# Nanobody variants against a Sphingobacterium Hsp90 activator homolog

The target is the activator of Hsp90 ATPase homolog 1-like protein from Sphingobacterium.

Target sequence: MVLMERKIGLTKTAGWQFGVRKTVNAPLEYIWNDMFSENGLAKWNEGVDTDFSTFKAYSHVRTKWKLNNWKNKATLQIRLVQGQAPGKTTIAVHIDQLLDENQRREAKEYWSVIITHIANNYR

Starting nanobody, numbered sequentially rather than by an antibody scheme: QLQLVESGGGLVQAGGSMRLSCAASGSIRDKVMGWHRQAPGKQRELVAAIVGEYTSYDDSVKGRFTISRDNTKNTVYLQMNSLKVEDTAVYYCAREVRPGSENGTYWGQGTQVTVSS

Folding the sequences together gives this model.
């Protein structure tokens, strides 16, 4: 038997999940410092728990997140990855532990907008 | 370049409390700050980190230690409660930097914390 992790929406261990990402024209350290500034956090911190289960500075964070109307929390990971060129950085958002396909669709719509708002700050 | 000076260490009984301070020579606003410790014969380990209002703790200290900061005084604090003998270590304040940076994580000189039974 072959165990395969599906990336499209459902996994055996992570539940329903998705990822969205955007590559921007700014150095990774600049983006990290901006995203975690007071003004930067305001663009994405709604519904985000302040107790991070993982905090790797200039790499990624993991914490809990929910939309206002949800009864449960999902897991949010934000990762910054050095892009293909020196002045480029990929912002990657991944959500897992979503309850069902409807939560996945709602979360994907929400974070697609949020990642665009974050990315609009960079050149 | 940011300079970091730790203070507040010393001798304390098990079960006691102690507060460490880390005075920075410049702004710590929006910077990732952390406390690390190194016990005799062990590797230096991250104890707590803070950026903005967001914090993270090593499992061994969660619920007992609290990291905080005062941006107007450019100071980071580590409140240590319910201290145990195994918390004995040199505690270092750090400004965290991107892994692979030429400068690496910047450290203070350290302050000794000794917990006696």
């Amino acid at each position: 038997m072959v165990l395969m992790e599906r990336k499209i929406g459902l996994t055996k261990t992570a539940g329903w999940q998705f990822g969205v990402r955007k590559t921007v024209n700014a150095p990774l350290e600049y983006i990290w410092n901006d995203m975690f500034s007071e003004n930067g956090l305001a663009k994405w911190n709604e519904g985000v728990d302040t107790d991070f289960s993982t905090f790797k500075a200039y790499s990624h964070v993991r914490t809990k997140w929910k939309l206002n109307n949800w009864k449960n929390k999902a897991t949010l990971q934000i990762r910054l990855v050095q892009g293909q060129a020196p002045g480029k950085t990929t912002i990657a958002v991944h959500i897992d532990q979503l309850l069902d396909e409807n939560q996945r669709r709602e979360a994907k719509e929400y974070w697609s907008v949020i990642i665009t708002h974050i990315a609009n700050n960079y050149r | 370049q940011l300079q970091l000076v730790e203070s507040g260490g010393g001798l304390v009984q098990a079960g006691g409390s102690m507060r460490l301070s880390c005075a920075a020579s410049g702004s710590i606003r929006d910077k990732v700050m952390g406390w690390h410790r190194q016990a005799p014969g062990k590797q230096r380990e991250l104890v707590a980190a803070i950026v903005g209002e967001y914090t993270s703790y090593d499992d061994s200290v969660k619920g007992r230690f609290t990291i905080s900061r005062d941006n107007t005084k450019n100071t980071v604090y580590l409140q240590m409660n319910s201290l145990k003998v195994e918390d004995t270590a040199v505690y270092y304040c750090a400004r965290e930097v991107r892994p692979g940076s030429e400068n690496g994580t910047y450290w203070g000189q350290g302050t000794q914390v000794t917990v006696s039974s």

All structures and binding outcomes here are computed predictions, not measurements.

1. The predicted effect on binding of mutating the binder's tyrosine 54 to tryptophan is a reduction from the starting design. This CDR2 position gains a larger aromatic ring, but neither design has a reliable placement on the target, so no contacts explain the loss.

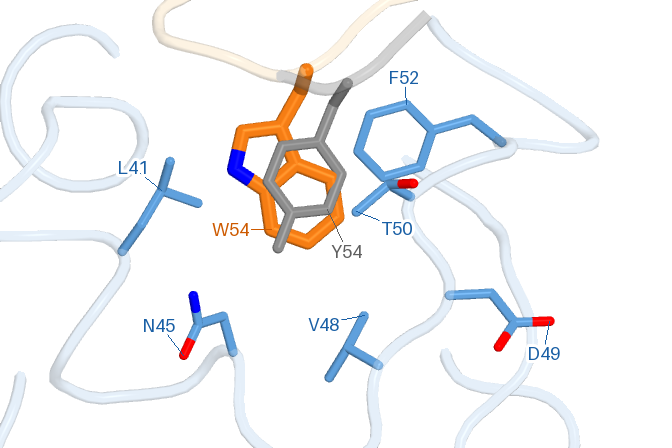
Tyrosine 54 to tryptophan, with the old side chain in gray, the new one in orange, and target residues including Leu41, Val48 and Phe52 in blue. Dashes in these pictures mark polar contacts in a single prediction; some don't hold up in repeat predictions, and the text doesn't count them.

2. With tyrosine 54 to histidine, the binder's predicted affinity for the target falls. The ring is now smaller and more polar, and the binding geometry remains uncertain.

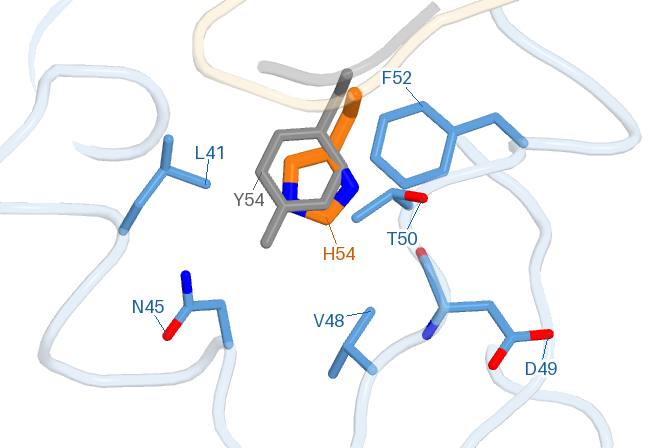
Tyrosine 54 to histidine, with target Leu41, Val48 and Phe52.

3. Under glutamate 96 to aspartate, in CDR3, modelled affinity goes down. The mutation keeps the negative charge and shortens its reach by one carbon, but there is no dependable complex to show why that matters.

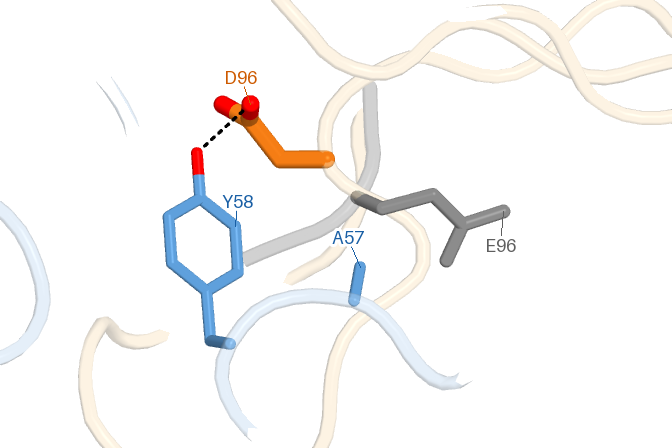
Glutamate 96 to aspartate, with target Ala57 and Tyr58.

4. Arginine 98 to threonine is predicted to be unfavorable for binding. CDR3 trades a long, positively charged side chain for a short, neutral one, and contacts cannot be assigned to either.

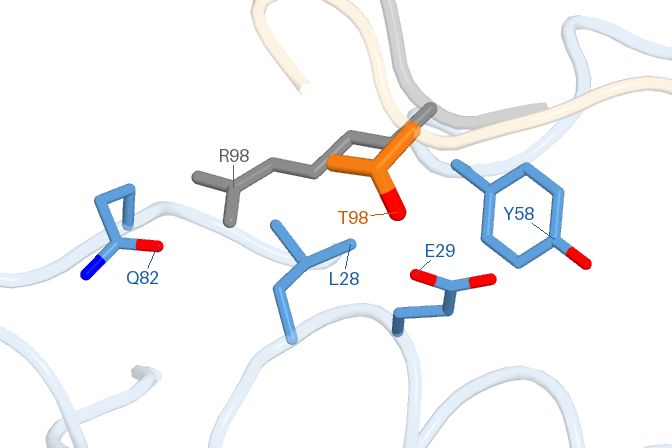
Arginine 98 to threonine, with target Leu28, Glu29, Tyr58 and Gln82.

5. The computed effect of serine 56 to arginine, judged against the running best, is a reduction in binding. Adding length and positive charge at this CDR2 position leaves the binder's placement unresolved.

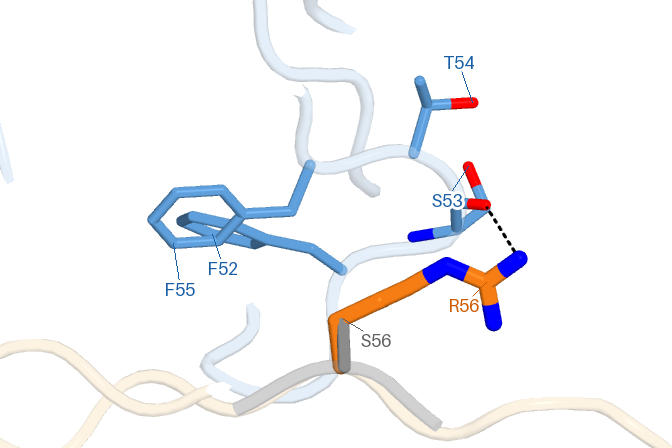
Serine 56 to arginine, with target Phe52 through Phe55.

6. With tyrosine 54 to asparagine, expected affinity falls. A small polar amide replaces the ring, again without a trustworthy structure to interpret. The starting design remains the running best.

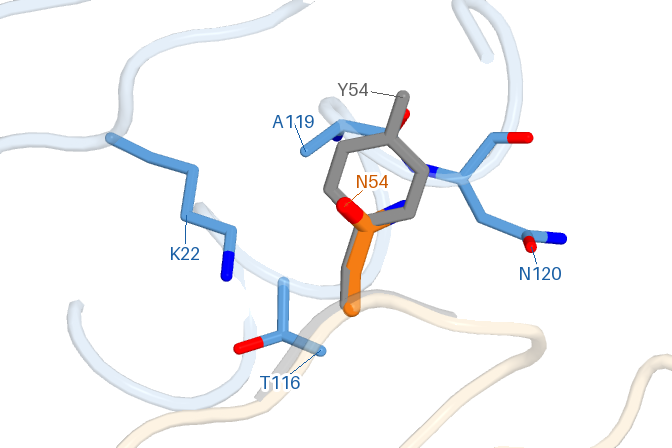
Tyrosine 54 to asparagine, with the old binder laid onto the new pose and target Lys22, Thr116, Ala119 and Asn120 drawn.

7. Under glutamate 53 to isoleucine together with tyrosine 54 to phenylalanine, predicted affinity goes up, and both mutations are carried forward. The binder now takes a well-defined position. Its Ile53 rests on target Thr50, while its Phe54 sits among target Phe36, Leu41, Trp44, Val48, Asp49, Thr50 and Phe52. This largely hydrophobic patch plausibly suits a CDR2 that has shed a charge and a hydroxyl, both costly to bury. Since the mutations come together, neither can be credited alone.

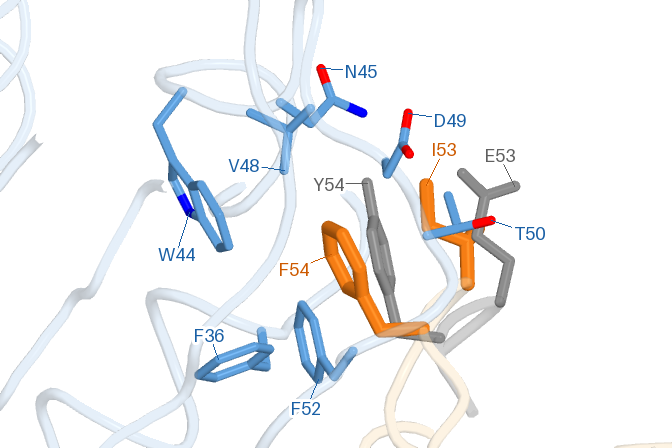
Glutamate 53 to isoleucine and tyrosine 54 to phenylalanine, with target Phe36, Trp44, Val48, Thr50 and Phe52.

8. Valine 51 to glutamate combined with arginine 98 to tyrosine is predicted to be strongly unfavorable for binding. In the running best, Val51 of CDR2 lies against target Phe36 and Phe55, while binder Arg98 contacts target Leu28, Glu29 and Tyr58 and hydrogen-bonds to Gln82. The variant has no reliable placement. A charge facing two phenylalanines could be responsible, as could the loss of the arginine's interactions, and this pairing cannot separate the two.

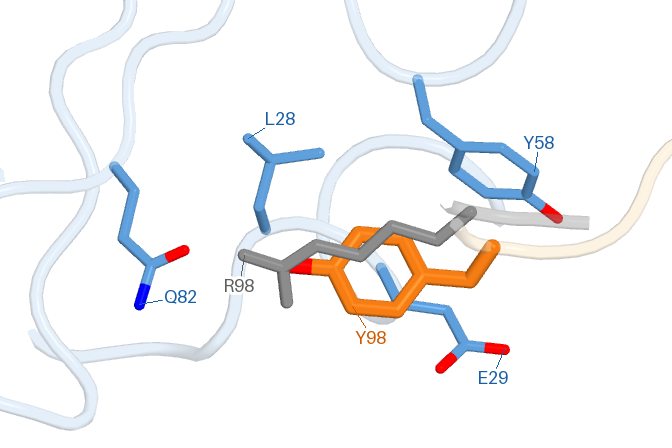
Arginine 98 to tyrosine, with target Leu28, Glu29, Tyr58 and Gln82.

9. The modelled effect of tyrosine 57 to histidine on binding is an improvement, and the variant becomes the running best. Both side chains at this CDR2 position only graze target Asp51, so the contacts do not explain the gain.

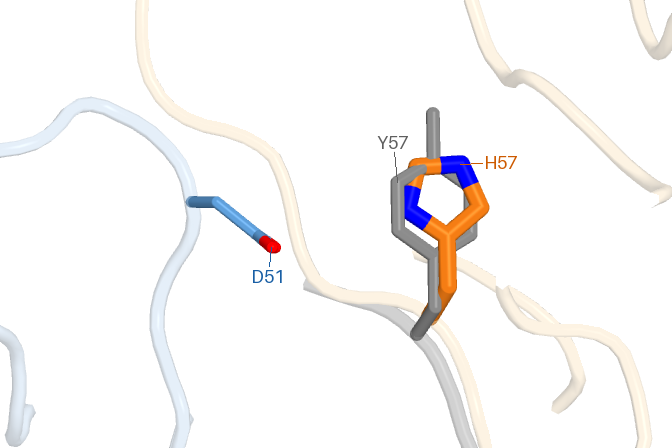
Tyrosine 57 to histidine, with target Asp51.

10. With valine 51 to leucine, the binder's predicted affinity falls sharply. Valine fits against target Phe36 and Phe55, whereas the leucine variant loses its defined position. Leucine is also hydrophobic but is longer and branches farther from the backbone, which suggests a tight space where shape matters.

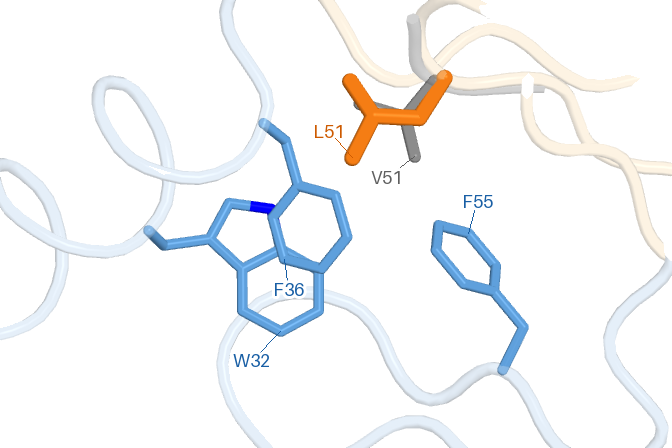
Valine 51 to leucine, with target Trp32, Phe36 and Phe55.

11. Under valine 32 to tryptophan, in CDR1, computed affinity goes down. The valine touches target Trp32 and Phe55. The new ring keeps both and also reaches target Phe36 and Ala57, but binder Phe54 loses its own contact with Phe36. The added bulk may disturb CDR2 packing that is worth more than the new contacts.

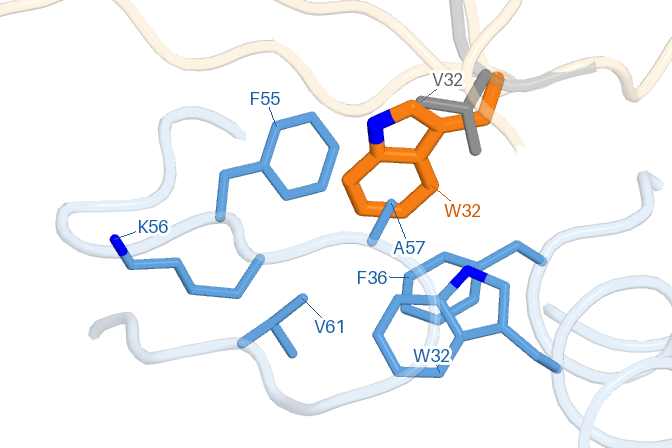
Binder valine 32 to tryptophan, with the target's Trp32, Phe36, Phe55 and Ala57.

12. Serine 56 to tyrosine is predicted to be strongly favorable for binding and joins the running best. Serine reaches only target Phe55, while tyrosine lies along Phe52, Ser53, Thr54 and Phe55. Binder Val32 also gains a contact with target Tyr58. The broad, flat ring probably helps by covering a stretch of the target, mostly strand, that serine is too small to span.

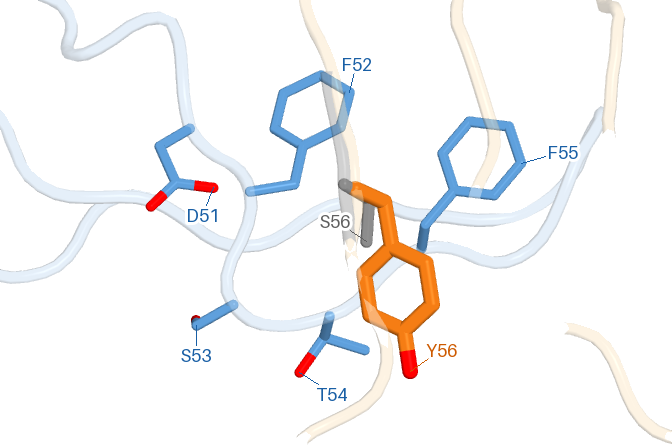
Serine 56 to tyrosine, with target Asp51 through Phe55.

13. The predicted effect of serine 101 to aspartate on binding, judged against the running best, is about neutral, and serine is retained. This CDR3 serine has no consistent partner on the target. Aspartate puts a negative charge near target Glu29, but any repulsion appears to cost little.

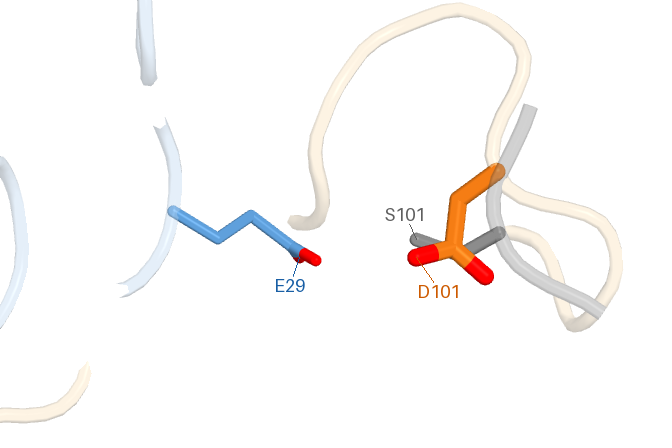
Serine 101 to aspartate, with target Glu29.

14. With tyrosine 56 to isoleucine, modelled affinity falls steeply. The ring that covers target Phe52 through Phe55 is gone, and the binder no longer docks in a definite way. Hydrophobic character alone seems insufficient here.

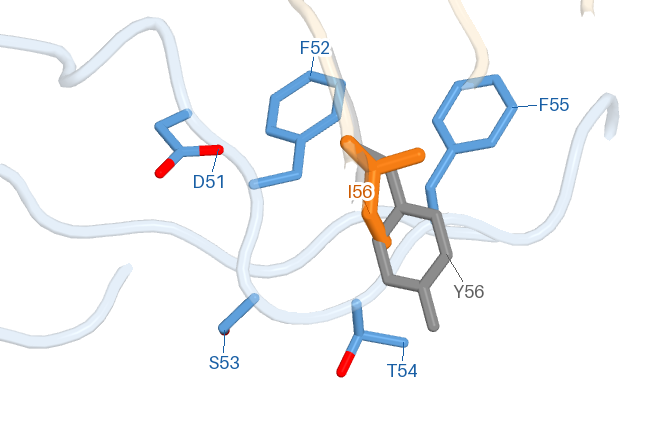
Tyrosine 56 to isoleucine, with target Asp51 through Phe55.

15. Under tyrosine 56 to leucine, expected affinity goes down by a wide margin, and the placement again becomes uncertain. Moving the branch point does not help, which points to the missing ring as the likely problem for both aliphatic residues.

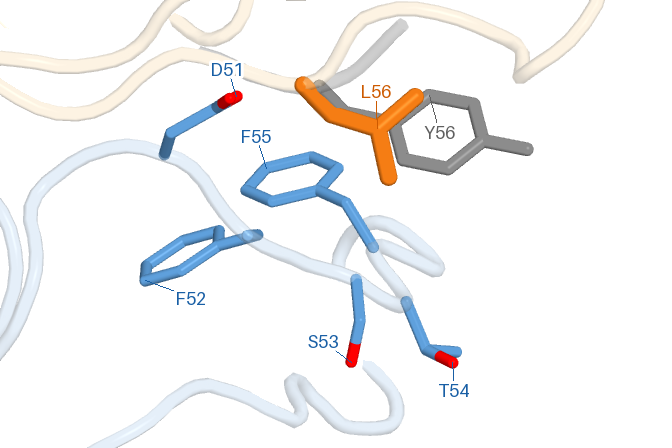
Tyrosine 56 to leucine, with target Asp51 through Phe55.

16. Tyrosine 56 to phenylalanine is predicted to be roughly neutral for binding, so the running best keeps tyrosine. Phenylalanine covers the same target residues, Phe52 through Phe55. Alongside the poorer results for serine, isoleucine and leucine, and for arginine in the starting design, this suggests that the aromatic ring matters and the hydroxyl is dispensable.

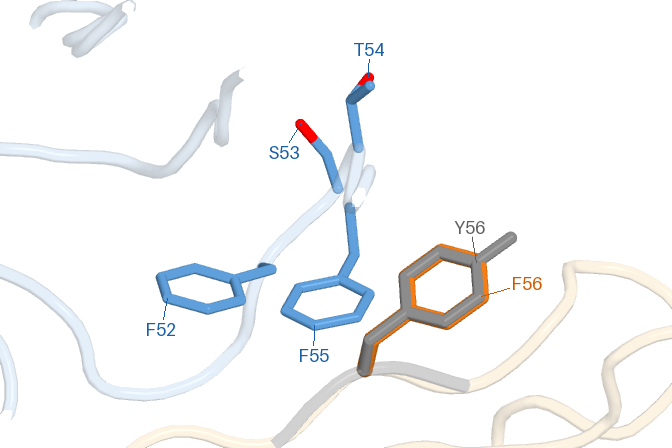
Tyrosine 56 to phenylalanine, with target Phe52 through Phe55.

17. The computed effect of proline 99 to isoleucine on binding is an improvement, and the mutation is kept. Neither residue makes a lasting contact with the target, but nearby binder Glu96 now rests against target Ala57. The benefit may be indirect, with CDR3 settling differently once proline no longer restricts its backbone.

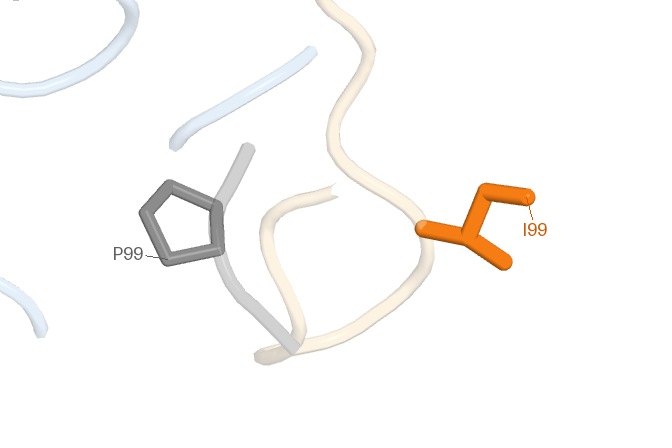
Proline 99 to isoleucine, with the old binder laid onto the new pose and no target residue close enough to draw.

The best design overall is variant 17, whose predicted binding is far better than that of the starting design and whose interface is modelled with confidence. It carries glutamate 53 to isoleucine, tyrosine 54 to phenylalanine, serine 56 to tyrosine, tyrosine 57 to histidine and proline 99 to isoleucine.

Final sequence: QLQLVESGGGLVQAGGSMRLSCAASGSIRDKVMGWHRQAPGKQRELVAAIVGIFTYHDDSVKGRFTISRDNTKNTVYLQMNSLKVEDTAVYYCAREVRIGSENGTYWGQGTQVTVSS

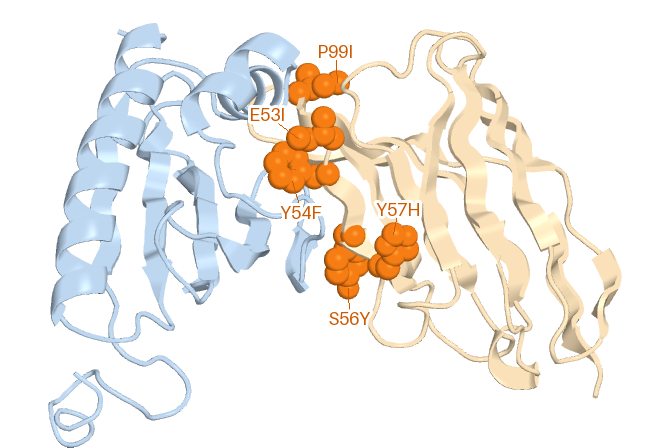
The whole final complex, with the target in pale blue, the binder in pale orange, and side chains that differ from the start as orange spheres.

The predictions favor a binder that meets this target mainly through a hydrophobic, aromatic CDR2. They prefer a compact valine at 51 against target Phe36 and Phe55, and tyrosine or phenylalanine at 56 along target Phe52 through Phe55. Binder Ile53 and Phe54 are favored as a pair: in the final complex the first touches target Leu41 and Thr50, and the second occupies the patch around target Phe36, Trp44, Val48 and Phe52. Beside them, binder Thr55 forms backbone-to-backbone hydrogen bonds with target Thr50 and Phe52.

Around this core, the predictions support keeping the small Val32 in CDR1 against target Trp32, Phe55 and Tyr58. In CDR3 they support the long side chains of Glu96, against target Ala57, and Arg98, hydrogen-bonded to target Gln82. Binder His57 and Ile99 are also preferred despite little or no direct contact. The predictions argue against extra bulk at binder positions 32 and 51, tryptophan or small polar residues at 54, nonaromatic residues at 56, and shorter side chains at 96 and 98, although the single mutations at 54, 96 and 98 are tested only in the starting design, whose placement is uncertain.